# Mutating a minibinder against D,D-heptose 1,7-bisphosphate phosphatase

The target is D,D-heptose 1,7-bisphosphate phosphatase from Synechococcales.

Target sequence: MNRALFLDRDGVINEDYGYVHKIEDFHFREEIFDVCRAAQKARMKIVVVTNQAGIGRGYYSHEDFRRVTSYMLNRFCLLDITINRIYHCPFHPIHGVGAYKKDSFCRKPKPGMLVQACNELDLNPRSSIMIGNNDSDHAAAIATGILSYIDARQADWHIKAIGAIHEQNILGKSCFRYS

Starting binder sequence: MKKIEELSPDFLKYLLSLAKTAYEGSIFIFFGNELYFVYLERKGDKVTIKVYDENDNLYELEL

Predicted structure:
Amino acid sequence: MNRALFLDRDGVINEDYGYVHKIEDFHFREEIFDVCRAAQKARMKIVVVTNQAGIGRGYYSHEDFRRVTSYMLNRFCLLDITINRIYHCPFHPIHGVGAYKKDSFCRKPKPGMLVQACNELDLNPRSSIMIGNNDSDHAAAIATGILSYIDARQADWHIKAIGAIHEQNILGKSCFRYS
Amino acid sequence: MKKIEELSPDFLKYLLSLAKTAYEGSIFIFFGNELYFVYLERKGDKVTIKVYDENDNLYELEL
Repeated sequence: MNRALFLDRDGVINEDYGYVHKIEDFHFREEIFDVCRAAQKARMKIVVVTNQAGIGRGYYSHEDFRRVTSYMLNRFCLLDITINRIYHCPFHPIHGVGAYKKDSFCRKPKPGMLVQACNELDLNPRSSIMIGNNDSDHAAAIATGILSYIDARQADWHIKAIGAIHEQNILGKSCFRYS
Repeated sequence: MKKIEELSPDFLKYLLSLAKTAYEGSIFIFFGNELYFVYLERKGDKVTIKVYDENDNLYELEL
């Protein structure tokens, strides 16, 4: 089974100004690049899982999301970092418009995007790491069986993430645990 | 809009396998040397898959 670094987008990869859907508003959190490079050196898959209810609310389109995502991927490509999958959920159970008004299993804190990635990429959630900035990210990680969660709101989150990558790489088949 | 049969047989097999899951939403995926955006929508038992390639060409499959 493979291992993954699961990333939220907003507040982890980019600064979260709310409903970021324009390239001019997409500002990288530069610390993410060293984290992703460490994961890639450890042969982890890198998977983005993001709630994008702004699409379902009619604030922006799938085309806007594609354009921003292509911009994001180009920067990673220039740094020799490969993002293996990007999953996004446009649905919202209350504020979605029309077909987007749905209590989707894919919307964090539900684990649907993470479960899909695990099945498609043959991932072991117990040896995988998730980085998020919201309680819904943490809850989605727990529901998937991911044991290692990094809160990007904390000081030195990127140092902790790199440390976790290195520690799990050494202990790949171990059931070792600490607090 | 391009015809779905213009995609590689292996990628079509992947899309059909994806349609058999419960997943709905979208995926960015490299398949071969190309980046694809795959959007999967479900209405009852019908599944619509929209695929955009790197040149914004749209391919559509309804199951």

Every structure and binding outcome described here is a computational prediction, not a measurement.

## 1. D56Y

How does D56Y compare in predicted affinity with the incumbent, the best design so far and here the starting binder?

It falls short. In the binder's fourth strand, Asp56 forms a salt bridge with target Arg66, despite lying near target Glu63. Tyrosine packs against both but has no charge, and binder Tyr52 loses contact with the arginine. The salt bridge seems worth more than the new packing.

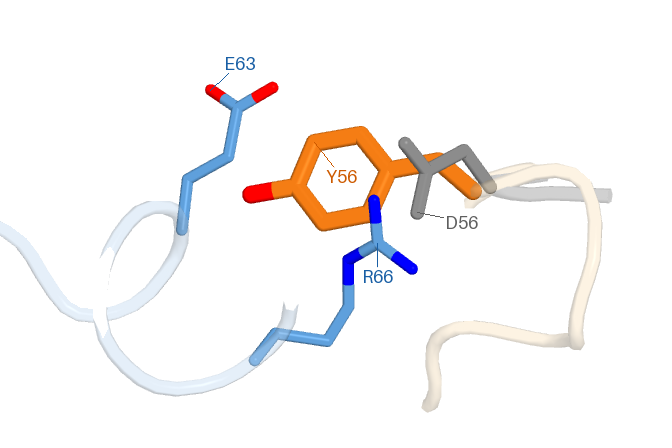
D56Y beside target Glu63 and Arg66, with the old side chain gray, the new one orange and the target's residues blue. Here and below, any dashes link polar atoms that lie close in one sampled model; a bond that most other predictions lack is treated as absent in the text.

## 2. Y23S/Y39I

Is Y23S/Y39I predicted to harm binding?

Yes, severely. Binder Tyr23 reaches from a loop onto target Tyr87, Cys106, Met113 and Gln116, whereas serine only grazes target Phe105 and Gln116. In the second strand, Ile39 retains the tyrosine's contact with target His62. Vacating the largely hydrophobic patch is the likelier cause, though the mutations are not separated.

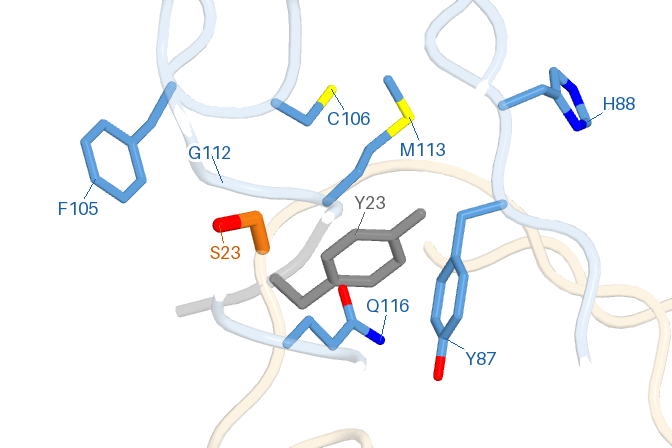
Y23S with target residues including Tyr87, Cys106, Met113 and Gln116.

## 3. G25P/Y52F

Is the G25P/Y52F mutant predicted to be the better binder?

No, it is predicted to be far worse. Binder Gly25 skims target His88, Pro90 and Phe91, while proline lies against target Gln116, and binder Tyr23 leaves target Tyr87 and Met113 for Phe105. Binder Phe52, in the third strand, still meets target Arg66 and adds Glu63. Proline's constrained backbone may be distorting the loop.

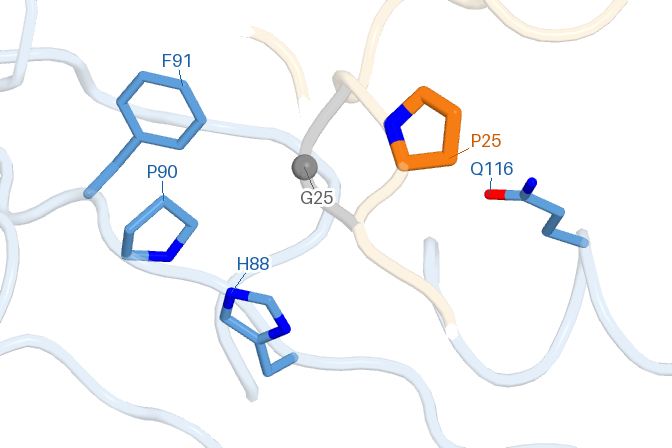
G25P with target His88, Pro90, Phe91 and Gln116.

## 4. I29E

Does the I29E mutant lose predicted affinity?

Yes, a great deal. Ile29, in the binder's first strand, rests against target Arg85. Glutamate keeps that contact and adds a salt bridge, so the contacts do not explain the loss. An apparently matched pair of charges is no guarantee of improvement.

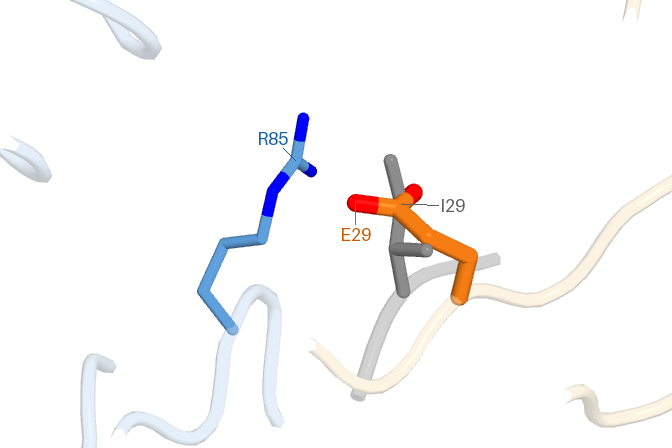
I29E beside target Arg85.

## 5. Y23K/S26Q/F28K

How does Y23K/S26Q/F28K alter modelled recognition of the target?

Recognition worsens sharply, and the binder cannot be placed reliably. In the incumbent, Ser26 and Phe28 form backbone hydrogen bonds with target His88 and Ile86, pairing strand with strand. The Phe28 ring also covers target Phe65, Arg66 and Thr69. Replacing this ring and binder Tyr23 with lysines probably puts charge on poorly suited surfaces, but no single mutation can be blamed.

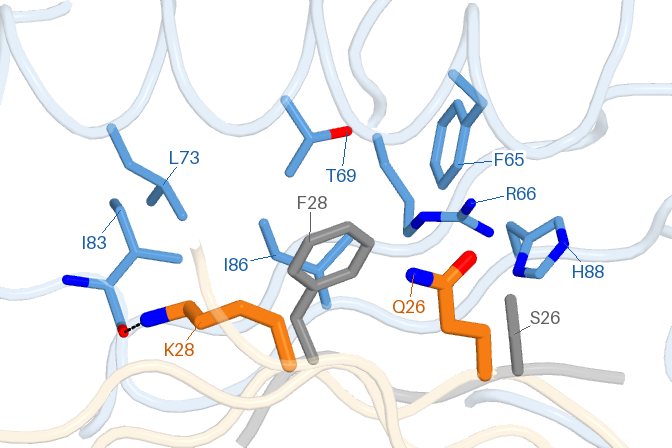
F28K and S26Q with target residues including Phe65, Arg66, Ile86 and His88.

## 6. E24Y

Would the binder be expected to bind better or worse after E24Y?

Much worse. Glu24, in the binder's loop, lies against target Phe91 and forms a salt bridge with target Lys102. Tyrosine keeps only the Phe91 contact. Binder Tyr23 gains a hydrogen bond to the backbone of target His88, but this apparently cannot replace the charge pair.

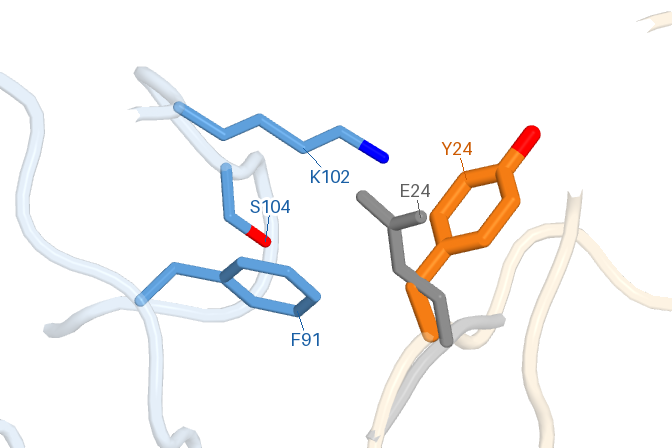
E24Y with target Phe91, Lys102 and Ser104.

## 7. Y14R/E24W

How does Y14R/E24W compare with the incumbent in predicted affinity?

It falls far short, with no dependable binding arrangement. Tyr14, on the binder's first helix, normally packs against target Glu120 and hydrogen-bonds to it. Arginine could in principle pair with that acid, but tryptophan removes the charge facing target Lys102. Either mutation could contribute.

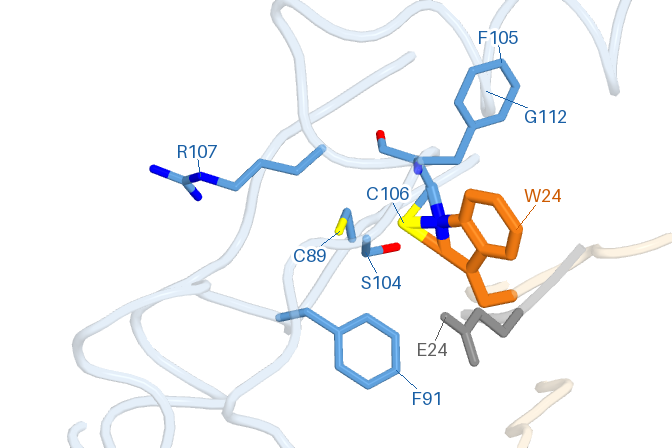
E24W with target residues including Phe91, Ser104, Phe105 and Cys106.

## 8. L18K/E24L

Is L18K/E24L deleterious to predicted binding?

Yes, strongly, and the binder's position becomes uncertain. Leu18, also on the first helix, only brushes target Gln116 and Glu120 in the incumbent. The lysine's effect is unknown, since the accompanying Leu24 again deprives target Lys102 of an acidic partner.

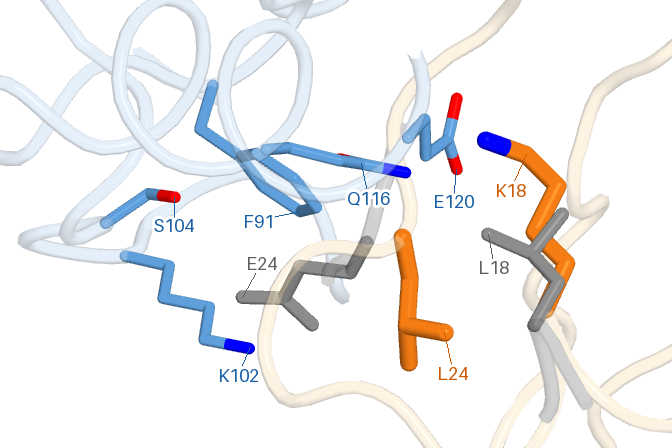
E24L and L18K with target Phe91, Lys102, Ser104, Gln116 and Glu120.

## 9. Y52V

Is the Y52V mutant predicted to bind better?

No, it is predicted to be comparable, and the incumbent stays. Valine packs against target Arg66 as binder Tyr52 does, suggesting that this contact needs neither a ring nor a hydroxyl.

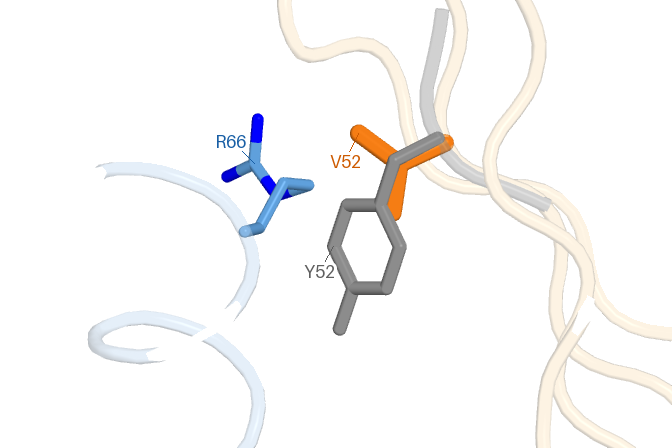
Y52V beside target Arg66.

## 10. E24V

Does E24V cost the binder predicted affinity?

Yes, the loss is large. Like tyrosine, valine at binder position 24 touches target Phe91 but gives up target Lys102. Such differently sized side chains faring alike points to the missing negative charge.

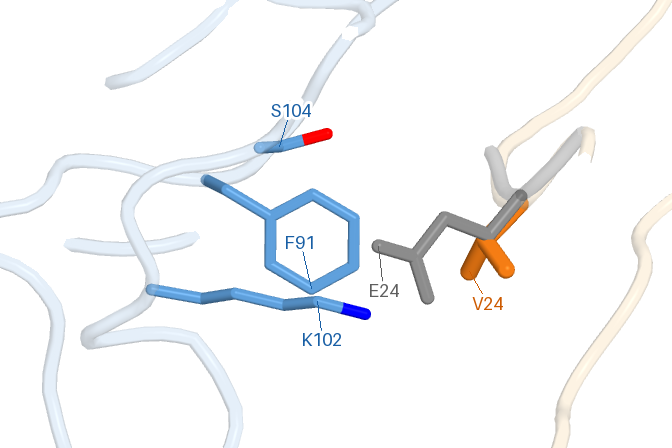
E24V with target Phe91, Lys102 and Ser104.

## 11. Y14L/E24R/S26F

What does Y14L/E24R/S26F do to predicted recognition?

Recognition deteriorates greatly, leaving no trustworthy model of the complex. Leucine cannot hydrogen-bond to target Glu120, arginine would face the like charge of target Lys102, and phenylalanine may crowd the strand pairing at target His88. Each is a plausible cause.

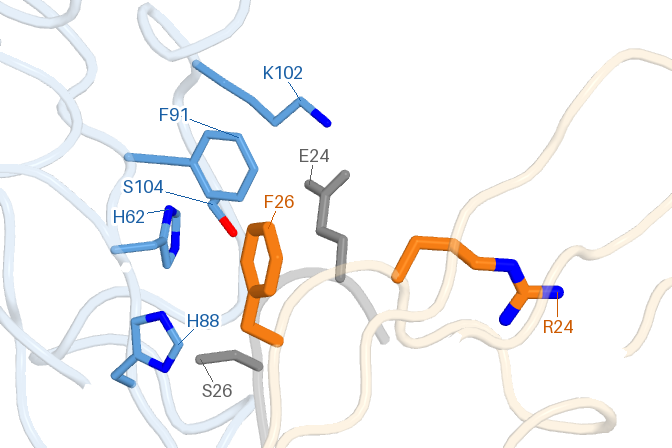
S26F and E24R with target His62, His88, Phe91, Lys102 and Ser104.

## 12. F37S

Should binding be better or worse after F37S?

Better, by prediction, and this mutant becomes the incumbent. Phe37, in the binder's second strand, packs on target Arg66 and His88; serine keeps only Arg66. Binder Phe28 now reaches His88, and binder Tyr39 hydrogen-bonds to Arg66. The smaller residue may let its neighbours settle, outweighing the loss of binder Tyr23's contact with target Cys106 and Ser26's side-chain bond to target His88.

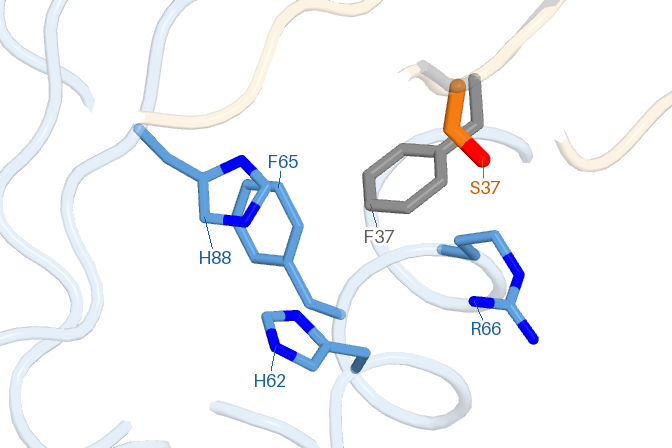
F37S with target His62, Phe65, Arg66 and His88.

## 13. F28N

How does the predicted affinity of F28N compare with the new incumbent's?

It is lower. Asparagine preserves the strand pairing with target Ile86 and adds a hydrogen bond to its backbone, but abandons target Phe65, Arg66, Thr69 and His88. The contacts lost with F37S return, while binder Glu24 loses a hydrogen bond to target Ser104. Polar bonding here seems not to repay the lost packing.

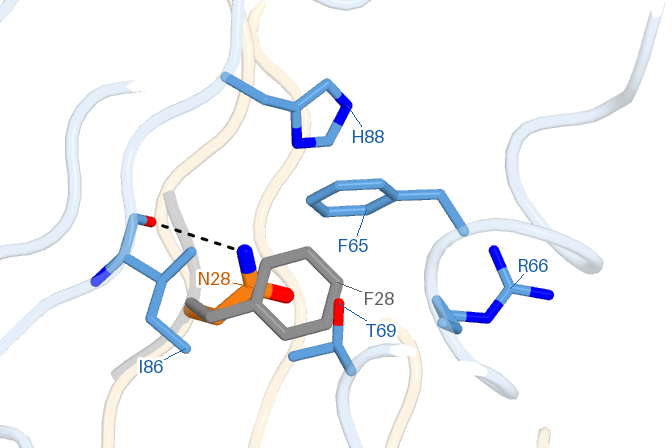
F28N with target Phe65, Arg66, Thr69, Ile86 and His88.

## 14. S26L/I27N

Is S26L/I27N expected to damage binding?

Yes, badly, and no clear binding mode emerges. Both mutations lie in the binder's pairing strand. Leucine adds bulk opposite target His88, while asparagine replaces the hydrophobic Ile27 that rests on target Tyr87. Either could unsettle the strand.

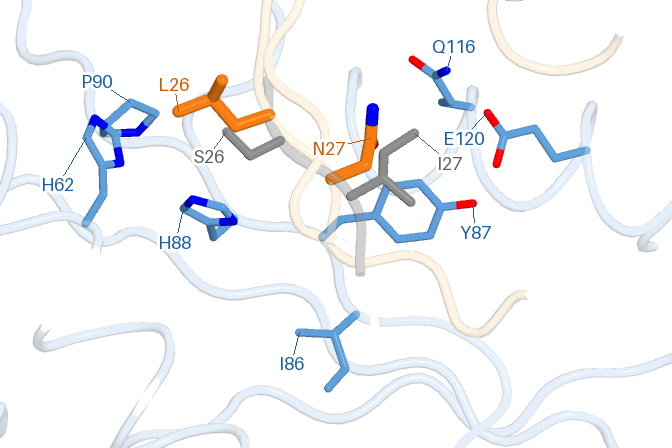
S26L and I27N with target residues including Ile86, Tyr87 and His88.

## 15. Y14K/F28T

Is Y14K/F28T predicted to make the better binder?

No, a far worse one. Binder Lys14 forms a salt bridge with target Glu120, but loses the ring's packing and approaches the positive target Arg85. Binder Thr28 holds only target Ile86, and the bond from binder Glu24 to target Ser104 disappears. Both sites lose packing, so this mutant alone cannot apportion the cost.

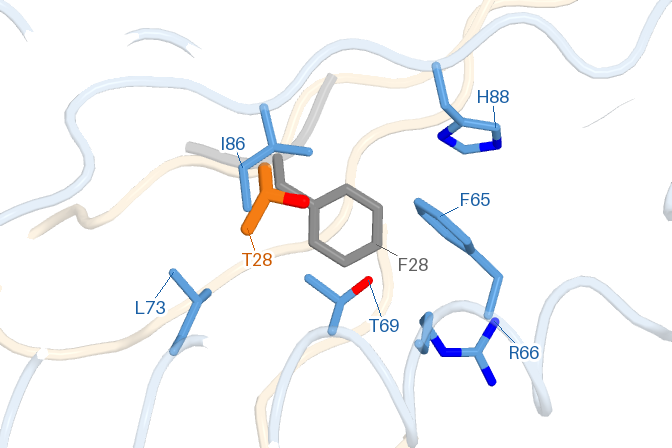
F28T with target residues including Phe65, Arg66, Thr69 and Ile86.

## 16. Y23F/F28T/D56E

Does the Y23F/F28T/D56E mutant lose predicted affinity?

No, it gains, and all three mutations enter the incumbent. Binder Phe23 keeps target Tyr87, Met113 and Gln116 and recovers Cys106. Binder Glu56 keeps the salt bridge to target Arg66 and also packs against it. Binder Thr28 again holds only target Ile86, though its branched side chain suits a strand.

No mutation can take sole credit. Still, threonine's tolerance here casts suspicion on Lys14 in the previous mutant.

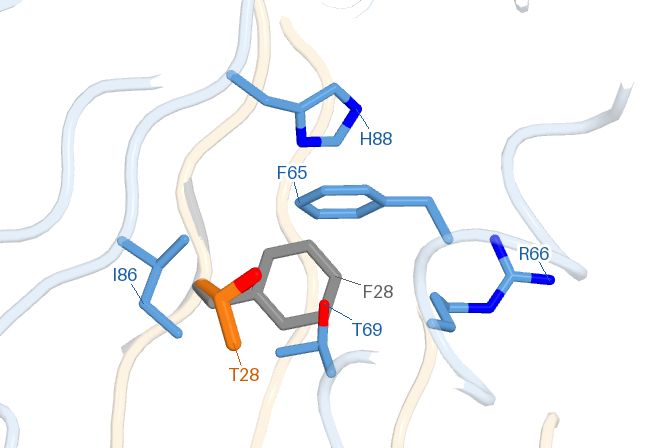
F28T with target Phe65, Arg66, Thr69, Ile86 and His88.

## 17. S26G/I29R

How does S26G/I29R change modelled recognition?

Recognition improves, and both mutations are carried forward. Binder Gly26 loses serine's side-chain contacts with target His88 but retains the backbone bond. Binder Arg29 packs on target Arg85 despite their like charges, and the backbone of binder Arg42 gains a hydrogen bond to target Lys102. The binder may seat slightly differently, but the contacts do not reveal which mutation helps.

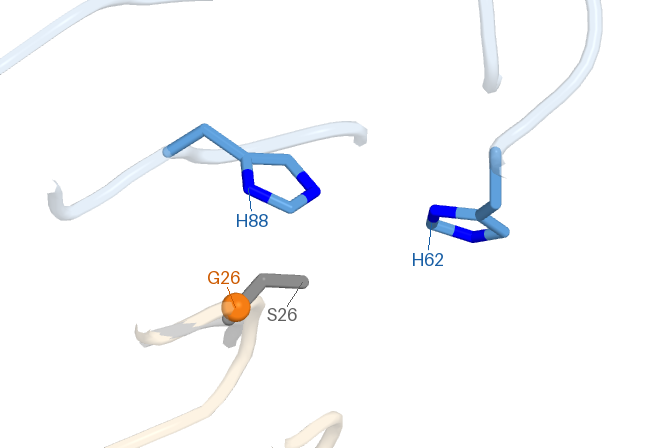
S26G with target His62 and His88.

## 18. Y14I

Would predicted binding be better or worse after Y14I?

Far worse, so the incumbent stands. Binder Ile14 makes no lasting target contact, giving up tyrosine's packing and hydrogen bond with target Glu120. Binder Arg29 forms a salt bridge with that acid instead, but the bonds from binder Glu24 to target Ser104 and binder Arg42 to target Lys102 vanish. Tyr14 appears to steady the wider interface.

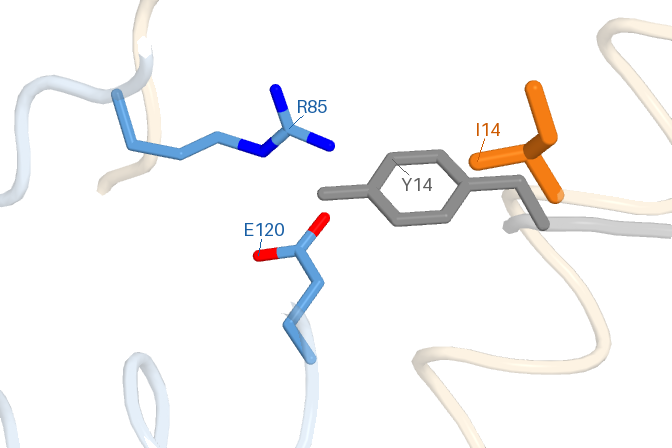
Y14I with target Arg85 and Glu120.

## The final design

The best design is the mutant from trial 17, carrying Y23F/S26G/F28T/I29R/F37S/D56E. It is predicted to bind far better than the starting binder, with a confidently modelled interface.

Final binder sequence: MKKIEELSPDFLKYLLSLAKTAFEGGITRFFGNELYSVYLERKGDKVTIKVYDENENLYELEL

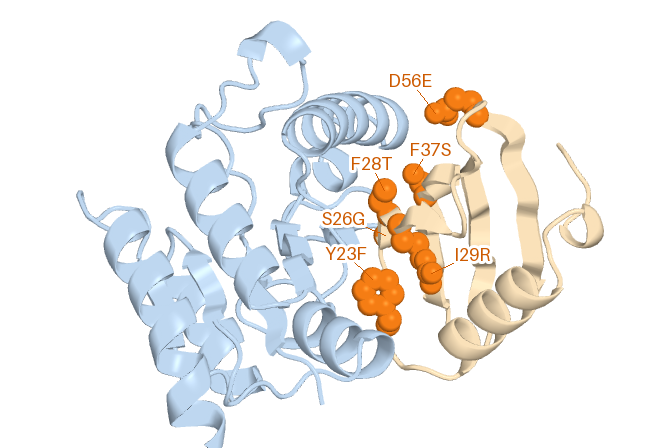
The whole final complex, with the target pale blue, the binder pale orange and side chains that differ from the start as orange spheres.

## What this target wants

The predictions favor a binder strand paired with target Ile86 and His88 through the backbones of binder positions 28 and 26. Position 26 is glycine or serine in every successful design, and hydrophobic Ile27 rests on target Tyr87. Position 28 accepts phenylalanine or, alongside other mutations, threonine; asparagine fares worse.

Around that strand, they favor an aromatic ring at binder position 23 for the target's Tyr87, Cys106 and Met113 patch, glutamate at 24 for target Lys102, and tyrosine at 14 for target Glu120. Near target Arg66, they favor an acid at binder position 56 and serine over phenylalanine at 37, while 52 tolerates valine.

They disfavor removing the binder's acid at 24 or 56, replacing Tyr14, and placing glutamate at 29, even though it pairs with target Arg85. Proline at binder position 25 and bulky residues at 26 also look risky, although they are tested only in combination.